The binder covers a stretch of beta strands and neighbouring loops on a DUF2513 domain-containing protein from Methanomicrobiaceae, a surface that mixes acidic and hydrophobic side chains. All structures and binding effects here come from computation, not experiment.

Target: MKRDMELVRQILLQIESSTGDDFANIQIENYSPEEIAYHVYLLKDAGLIEAEISYSMDSVKPEDYVIFRMTWAGHDFLDASRDEGLWKKAMGIIGEQVKSAPFDVIKTILVKMIELQLCQAIM

Starting minibinder: GEKKELYRKYFREKIKNAKKEKKEEIEEIRKAAAKYPDDEKIQKRAKFLVFKVRRDFLRRQIELRKIYLELMAQ

Binder helix 2 lays F51, L58 and I62 across the strands, while helix 1 reaches the target loop carrying M57 and D58. Each variant is built on and compared with the current lead, initially this starting design.

## Variant 1: K19R

K19R is predicted to be neutral and is not kept. Neither lysine nor arginine at this helix 1 position holds a lasting contact with the target.

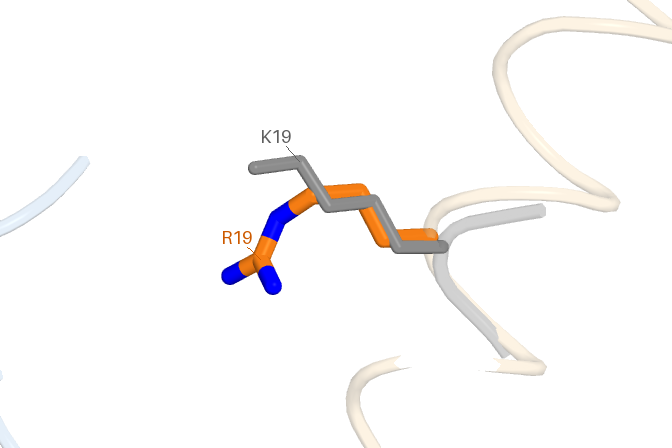
K19R, with no target residue near enough to draw; close-ups show old side chains in gray, new ones in orange and target residues in blue. Dashes in these pictures mark polar contacts in a single prediction; the text goes by what most predictions agree on, which may be fewer bonds.

## Variant 2: R65L

With R65L, the modelled interaction gets weaker. The helix 2 arginine rests against target Y55 and M57 and hydrogen-bonds to the backbone of S56 and S59. The variant cannot be placed reliably, plausibly because leucine offers this loop no polar group.

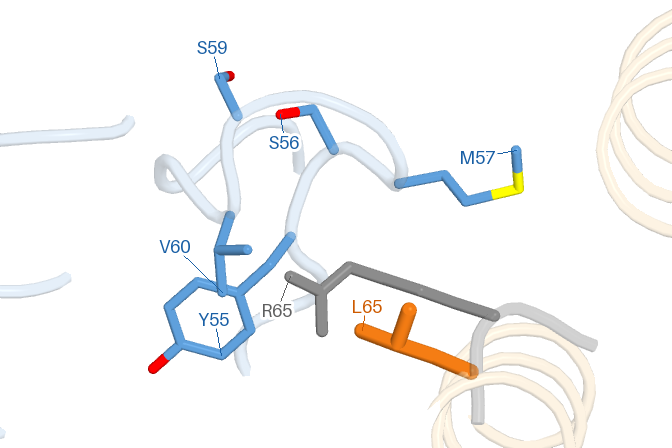
R65L beside target Y55, S56, M57 and S59.

## Variant 3: R12K

R12K is expected to leave binding unchanged and is set aside. Lysine on helix 1 still meets target M57 but loses the salt bridge to D58. New contacts, from binder F51 to target D22 and binder R54 to the target F23 backbone, may compensate.

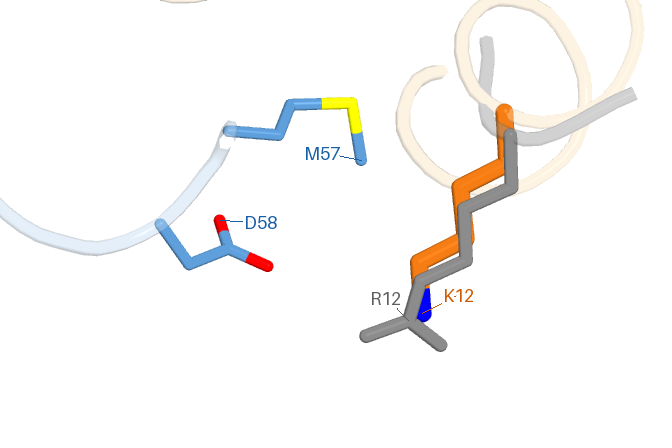
R12K with target M57 and D58.

## Variant 4: R8S+R55I+R59K

R8S+R55I+R59K is expected to be a weaker binder. In the current lead, R8 and R59 form salt bridges with target D58 and E52 respectively, and R55 grazes target V66. Disturbing those bridges may be costly, but the new placement is uncertain and no edit is isolated.

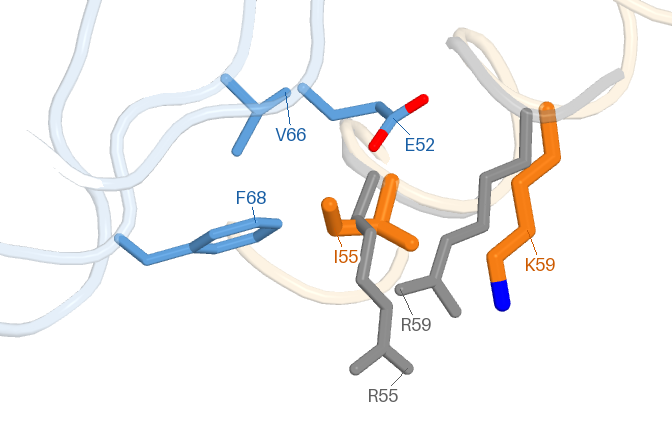
R55I and R59K near target E52, V66 and F68.

## Variant 5: L69K

L69K is predicted to be deleterious. Both side chains only brush target M57 from late in helix 2, but neighbouring binder Y68 stops packing against target D58, suggesting an indirect cost.

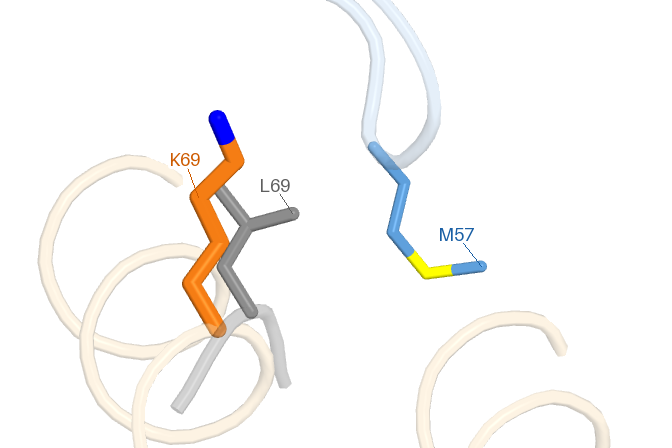
L69K beside target M57.

## Variant 6: R12Q

R12Q leaves the modelled interaction about the same and is not kept. Glutamine preserves the contact with target M57 without the salt bridge to D58, so that bridge appears dispensable.

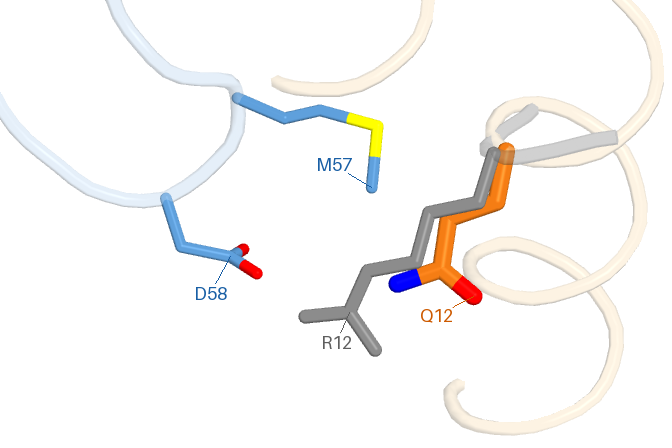
R12Q with target M57 and D58.

## Variant 7: I62F

I62F makes the modelled interaction much weaker. Isoleucine on helix 2 sits against target strand residue S54, where a rigid aromatic ring probably lacks room, though no dependable arrangement emerges to confirm this.

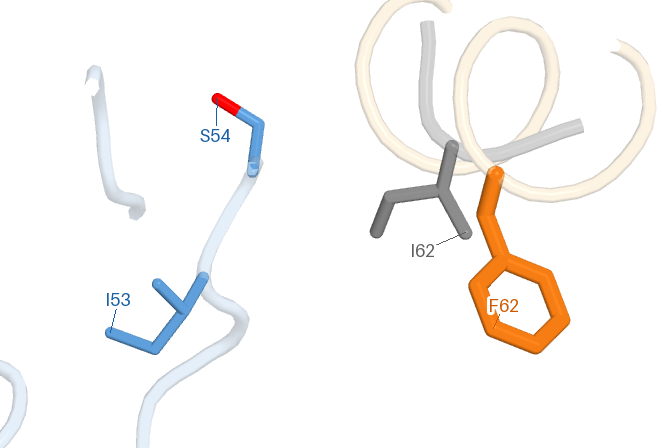
I62F facing target I53 and S54.

## Variant 8: K47N+R54N+R59H

K47N+R54N+R59H is predicted to be beneficial and becomes the current lead. Along helix 2, N47 gives up lysine's hydrogen bond to target T19, N54 settles against target A24, which arginine only skimmed, and H59 replaces the salt bridge to target E52 with a hydrogen bond.

Elsewhere, binder K19 and R55 gain salt bridges to target D64 and E52 respectively, and binder Q61 hydrogen-bonds to target D64. Shorter side chains may let the helix seat better, but no single edit can take the credit.

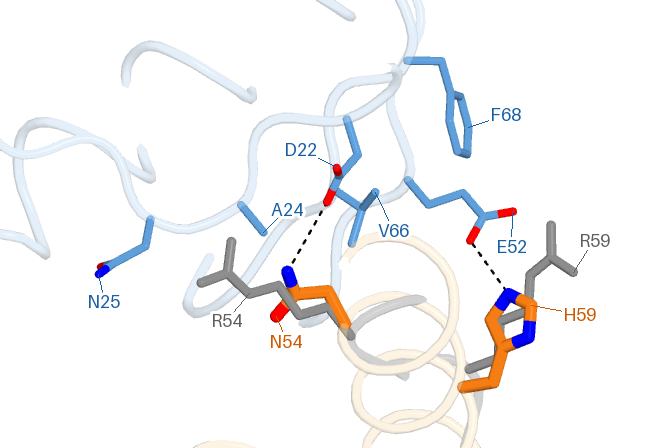
R54N and R59H with target D22, A24, N25 and E52.

## Variant 9: N54Y+Q61K+E70A

The prediction for N54Y+Q61K+E70A is neutral, so the current lead stays. Binder Y54 keeps target A24 and adds a hydrogen bond to N25, while binder K61 trades hydrogen bonds for salt bridges to target E63 and D64. Position 70 has no stable contact either way. Losing binder K19's bridge to D64 may offset any gains.

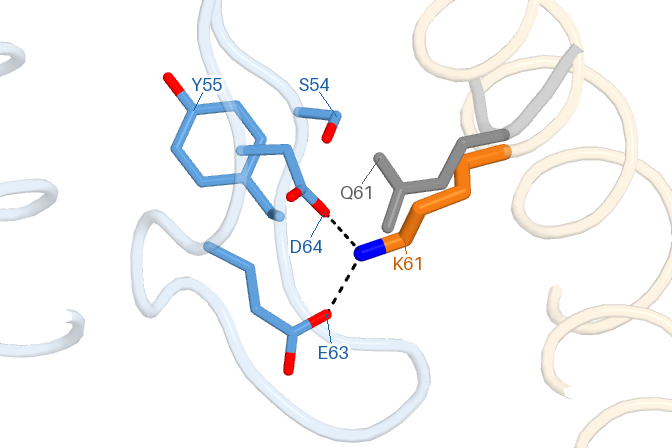
Q61K among target S54, Y55, E63 and D64.

## Variant 10: R12K

On this newer background, R12K is again predicted to be neutral and is dropped. The contact with target M57 survives, the bridge to D58 goes, and binder H59 adds packing against target E52.

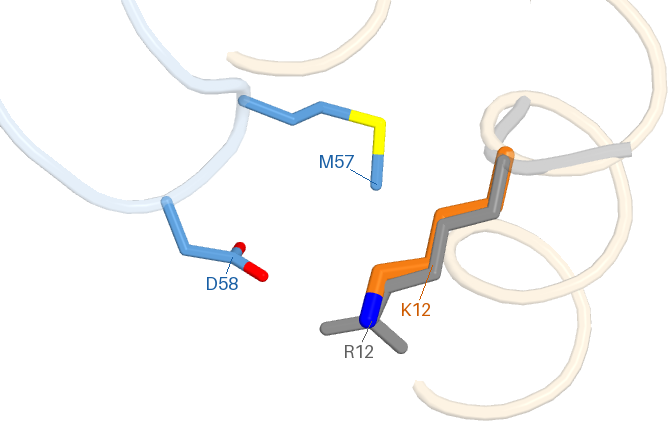
R12K next to target M57 and D58.

## Variant 11: R55L

R55L is expected to be a stronger binder and is carried forward. Arginine pairs with target E52 and touches F68; leucine gives up the charge pair and lies against both V66 and F68. Covering this hydrophobic strand patch seems worth more than the salt bridge.

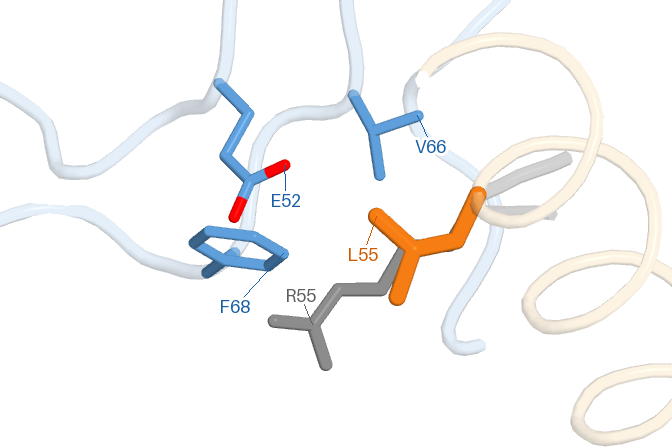
R55L over target E52, V66 and F68.

## Variant 12: V50A+L55P+R65Q

V50A+L55P+R65Q is predicted to be strongly deleterious. The edits replace a valine marginally touching target D22, the leucine on target V66 and F68, and the arginine holding the loop. No reliable complex results. Proline probably distorts helix 2, although its effect cannot be separated from the others.

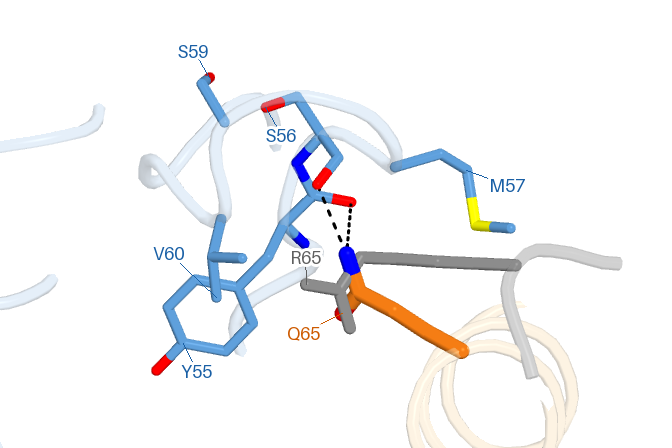
R65Q beside target Y55, S56, M57 and S59.

## Variant 13: K19Y+N54Y+Y68A

With K19Y+N54Y+Y68A, the modelled interaction gets far weaker. In the current lead, K19 pairs with target D64, N54 meets target D22 and A24, and Y68 covers target M57 and D58. The new contacts are uncertain. Since N54Y is tolerated in variant 9, the other edits are likelier causes.

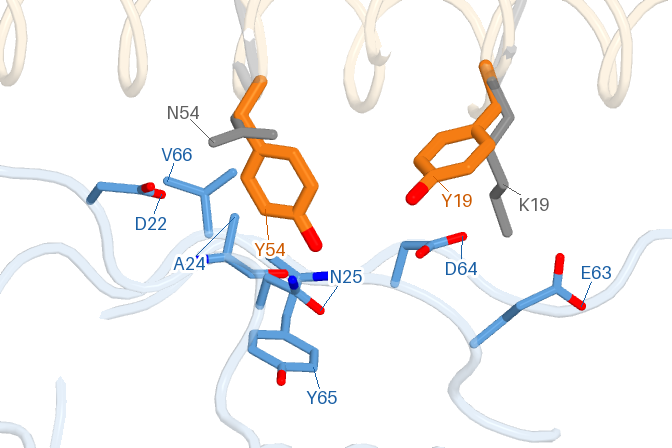
N54Y and K19Y, laid onto the current lead's pose, near target D22, A24, N25 and D64.

## Variant 14: Q61K

Q61K alone is predicted to be neutral and is not adopted. Glutamine hydrogen-bonds to target S54, E63 and D64, whereas lysine forms salt bridges with the two acids, apparently an even exchange.

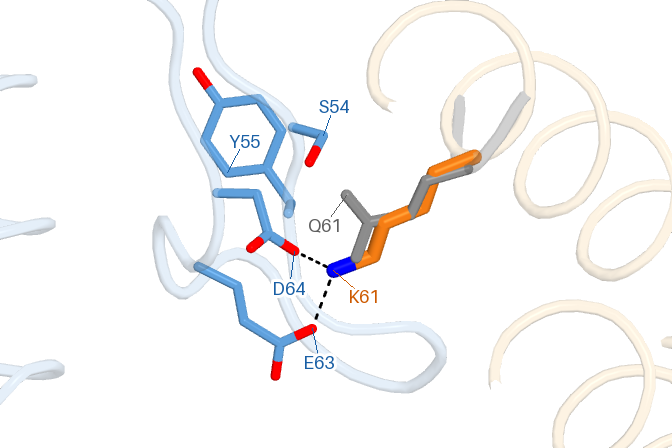
Q61K facing target S54, E63 and D64.

## Variant 15: H59R

Reverting with H59R makes no appreciable difference to predicted binding, so histidine stays. A salt bridge and packing against target E52 replace the hydrogen bond, suggesting that either partner suits this acid.

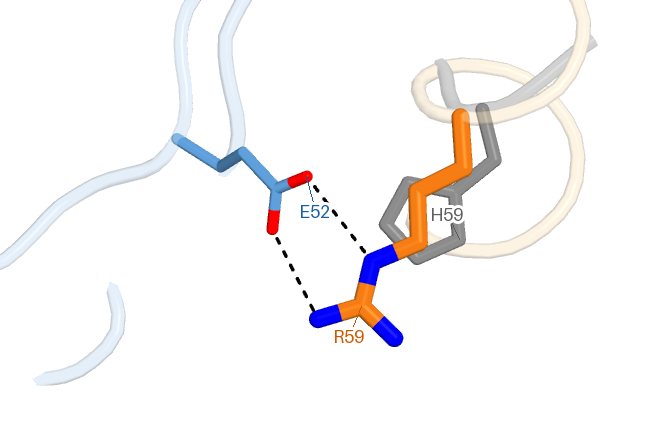
H59R with target E52.

## Variant 16: R65K

R65K is expected to bind about as well as the current lead, which stays. Lysine retains target Y55 and M57, hydrogen-bonds to S54 and the Y55 backbone, and pairs with E63. Other contacts shift, including loss of binder K19's salt bridge. Unlike leucine, a long cationic side chain seems able to find substitute polar partners.

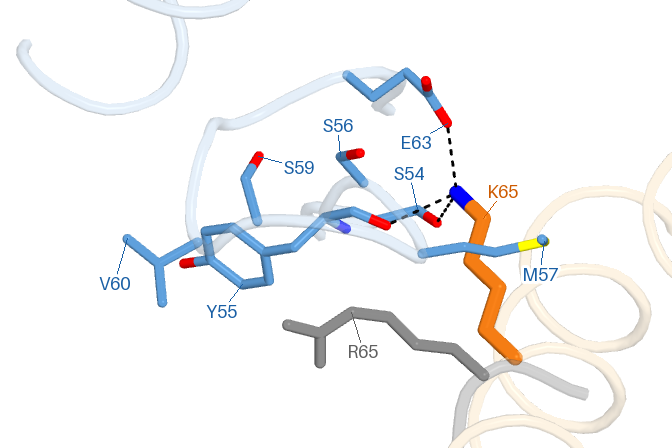
R65K among target S54, Y55, M57 and E63.

## Variant 17: R8E

R8E weakens the modelled interaction. Glutamate on helix 1 touches target M57 but puts a negative charge beside D58, formerly arginine's salt-bridge partner. Binder Y68 also loses its hydrogen bond to D58. Charge repulsion is the likely explanation.

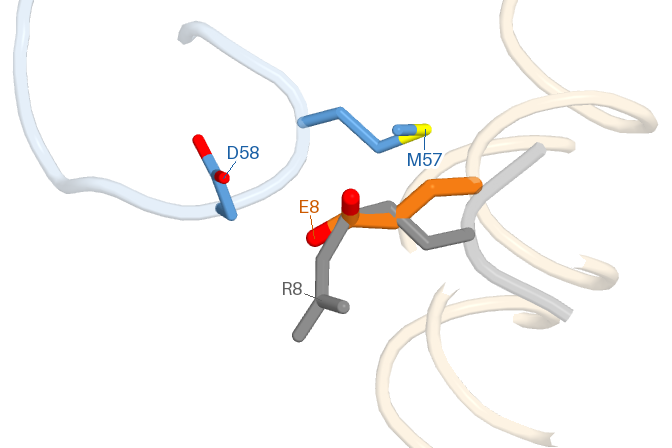
R8E near target M57 and D58.

## Variant 18: V50M

V50M is predicted to be beneficial and joins the current lead. Valine scarcely reaches target D22, while the longer methionine lies against G20 and D21. Target D21 also gains packing from binder I26 and a hydrogen bond from binder N54, so the benefit plausibly comes from a wider interface.

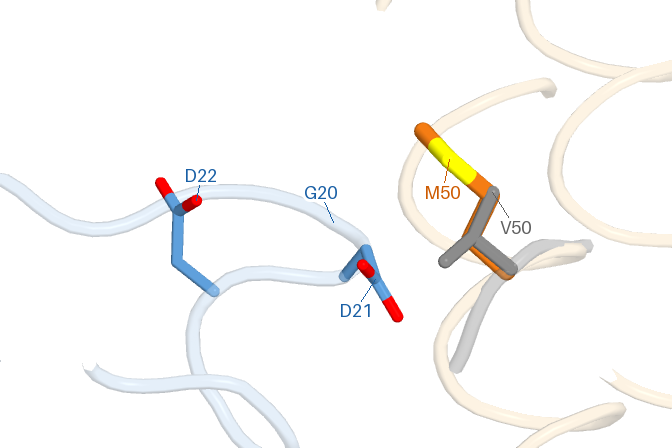
V50M beside target G20, D21 and D22.

## Variant 19: R8K+I15L+R65D

R8K+I15L+R65D is expected to be a much weaker binder. All three original residues engage the target loop: R8 at D58, I15 and R65 at M57. The variant has no trustworthy placement. A short, negative aspartate near this acidic loop is the main suspect, though the two conservative edits may contribute.

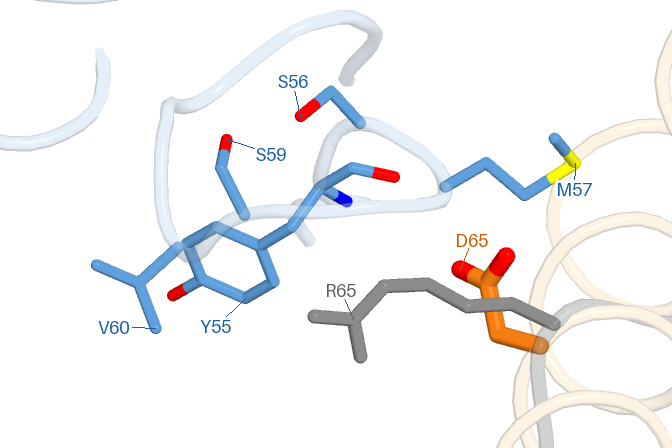
R65D, laid onto the current lead's pose, with target Y55, S56, M57 and S59.

## What the predictions favor

The best design overall is variant 18, carrying K47N+V50M+R54N+R55L+R59H. Its interface is modelled with confidence, and it is expected to be a far stronger binder than the starting design.

Final sequence: GEKKELYRKYFREKIKNAKKEKKEEIEEIRKAAAKYPDDEKIQKRANFLMFKVNLDFLHRQIELRKIYLELMAQ

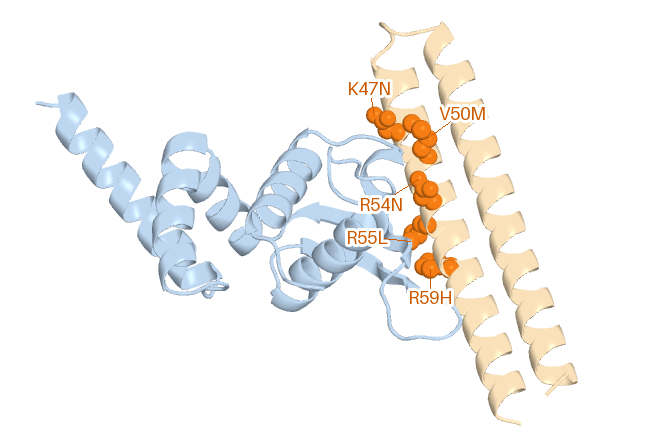
The final complex, with the target in pale blue, the binder in pale orange and side chains that differ from the start as orange spheres.

The predictions favor a hydrophobic centre on helix 2: F51, L55 and L58 over the target's V66 and F68 patch, isoleucine at 62 against target S54, and a long nonpolar side chain at 50 reaching target G20 and D21. Around the target's M57 and D58 loop, they favor keeping binder R8, Y68 and L69, with arginine or lysine at 65.

Other polar positions allow more choice. Histidine or arginine at binder 59 suits target E52, glutamine or lysine at 61 suits target E63 and D64, and position 12 accepts arginine, lysine or glutamine. The predictions argue against an acid at binder 8, an aromatic ring at 62, leucine at 65 and lysine at 69. Less directly, the combined edits caution against proline within helix 2, aspartate at 65 and trimming Y68 to alanine.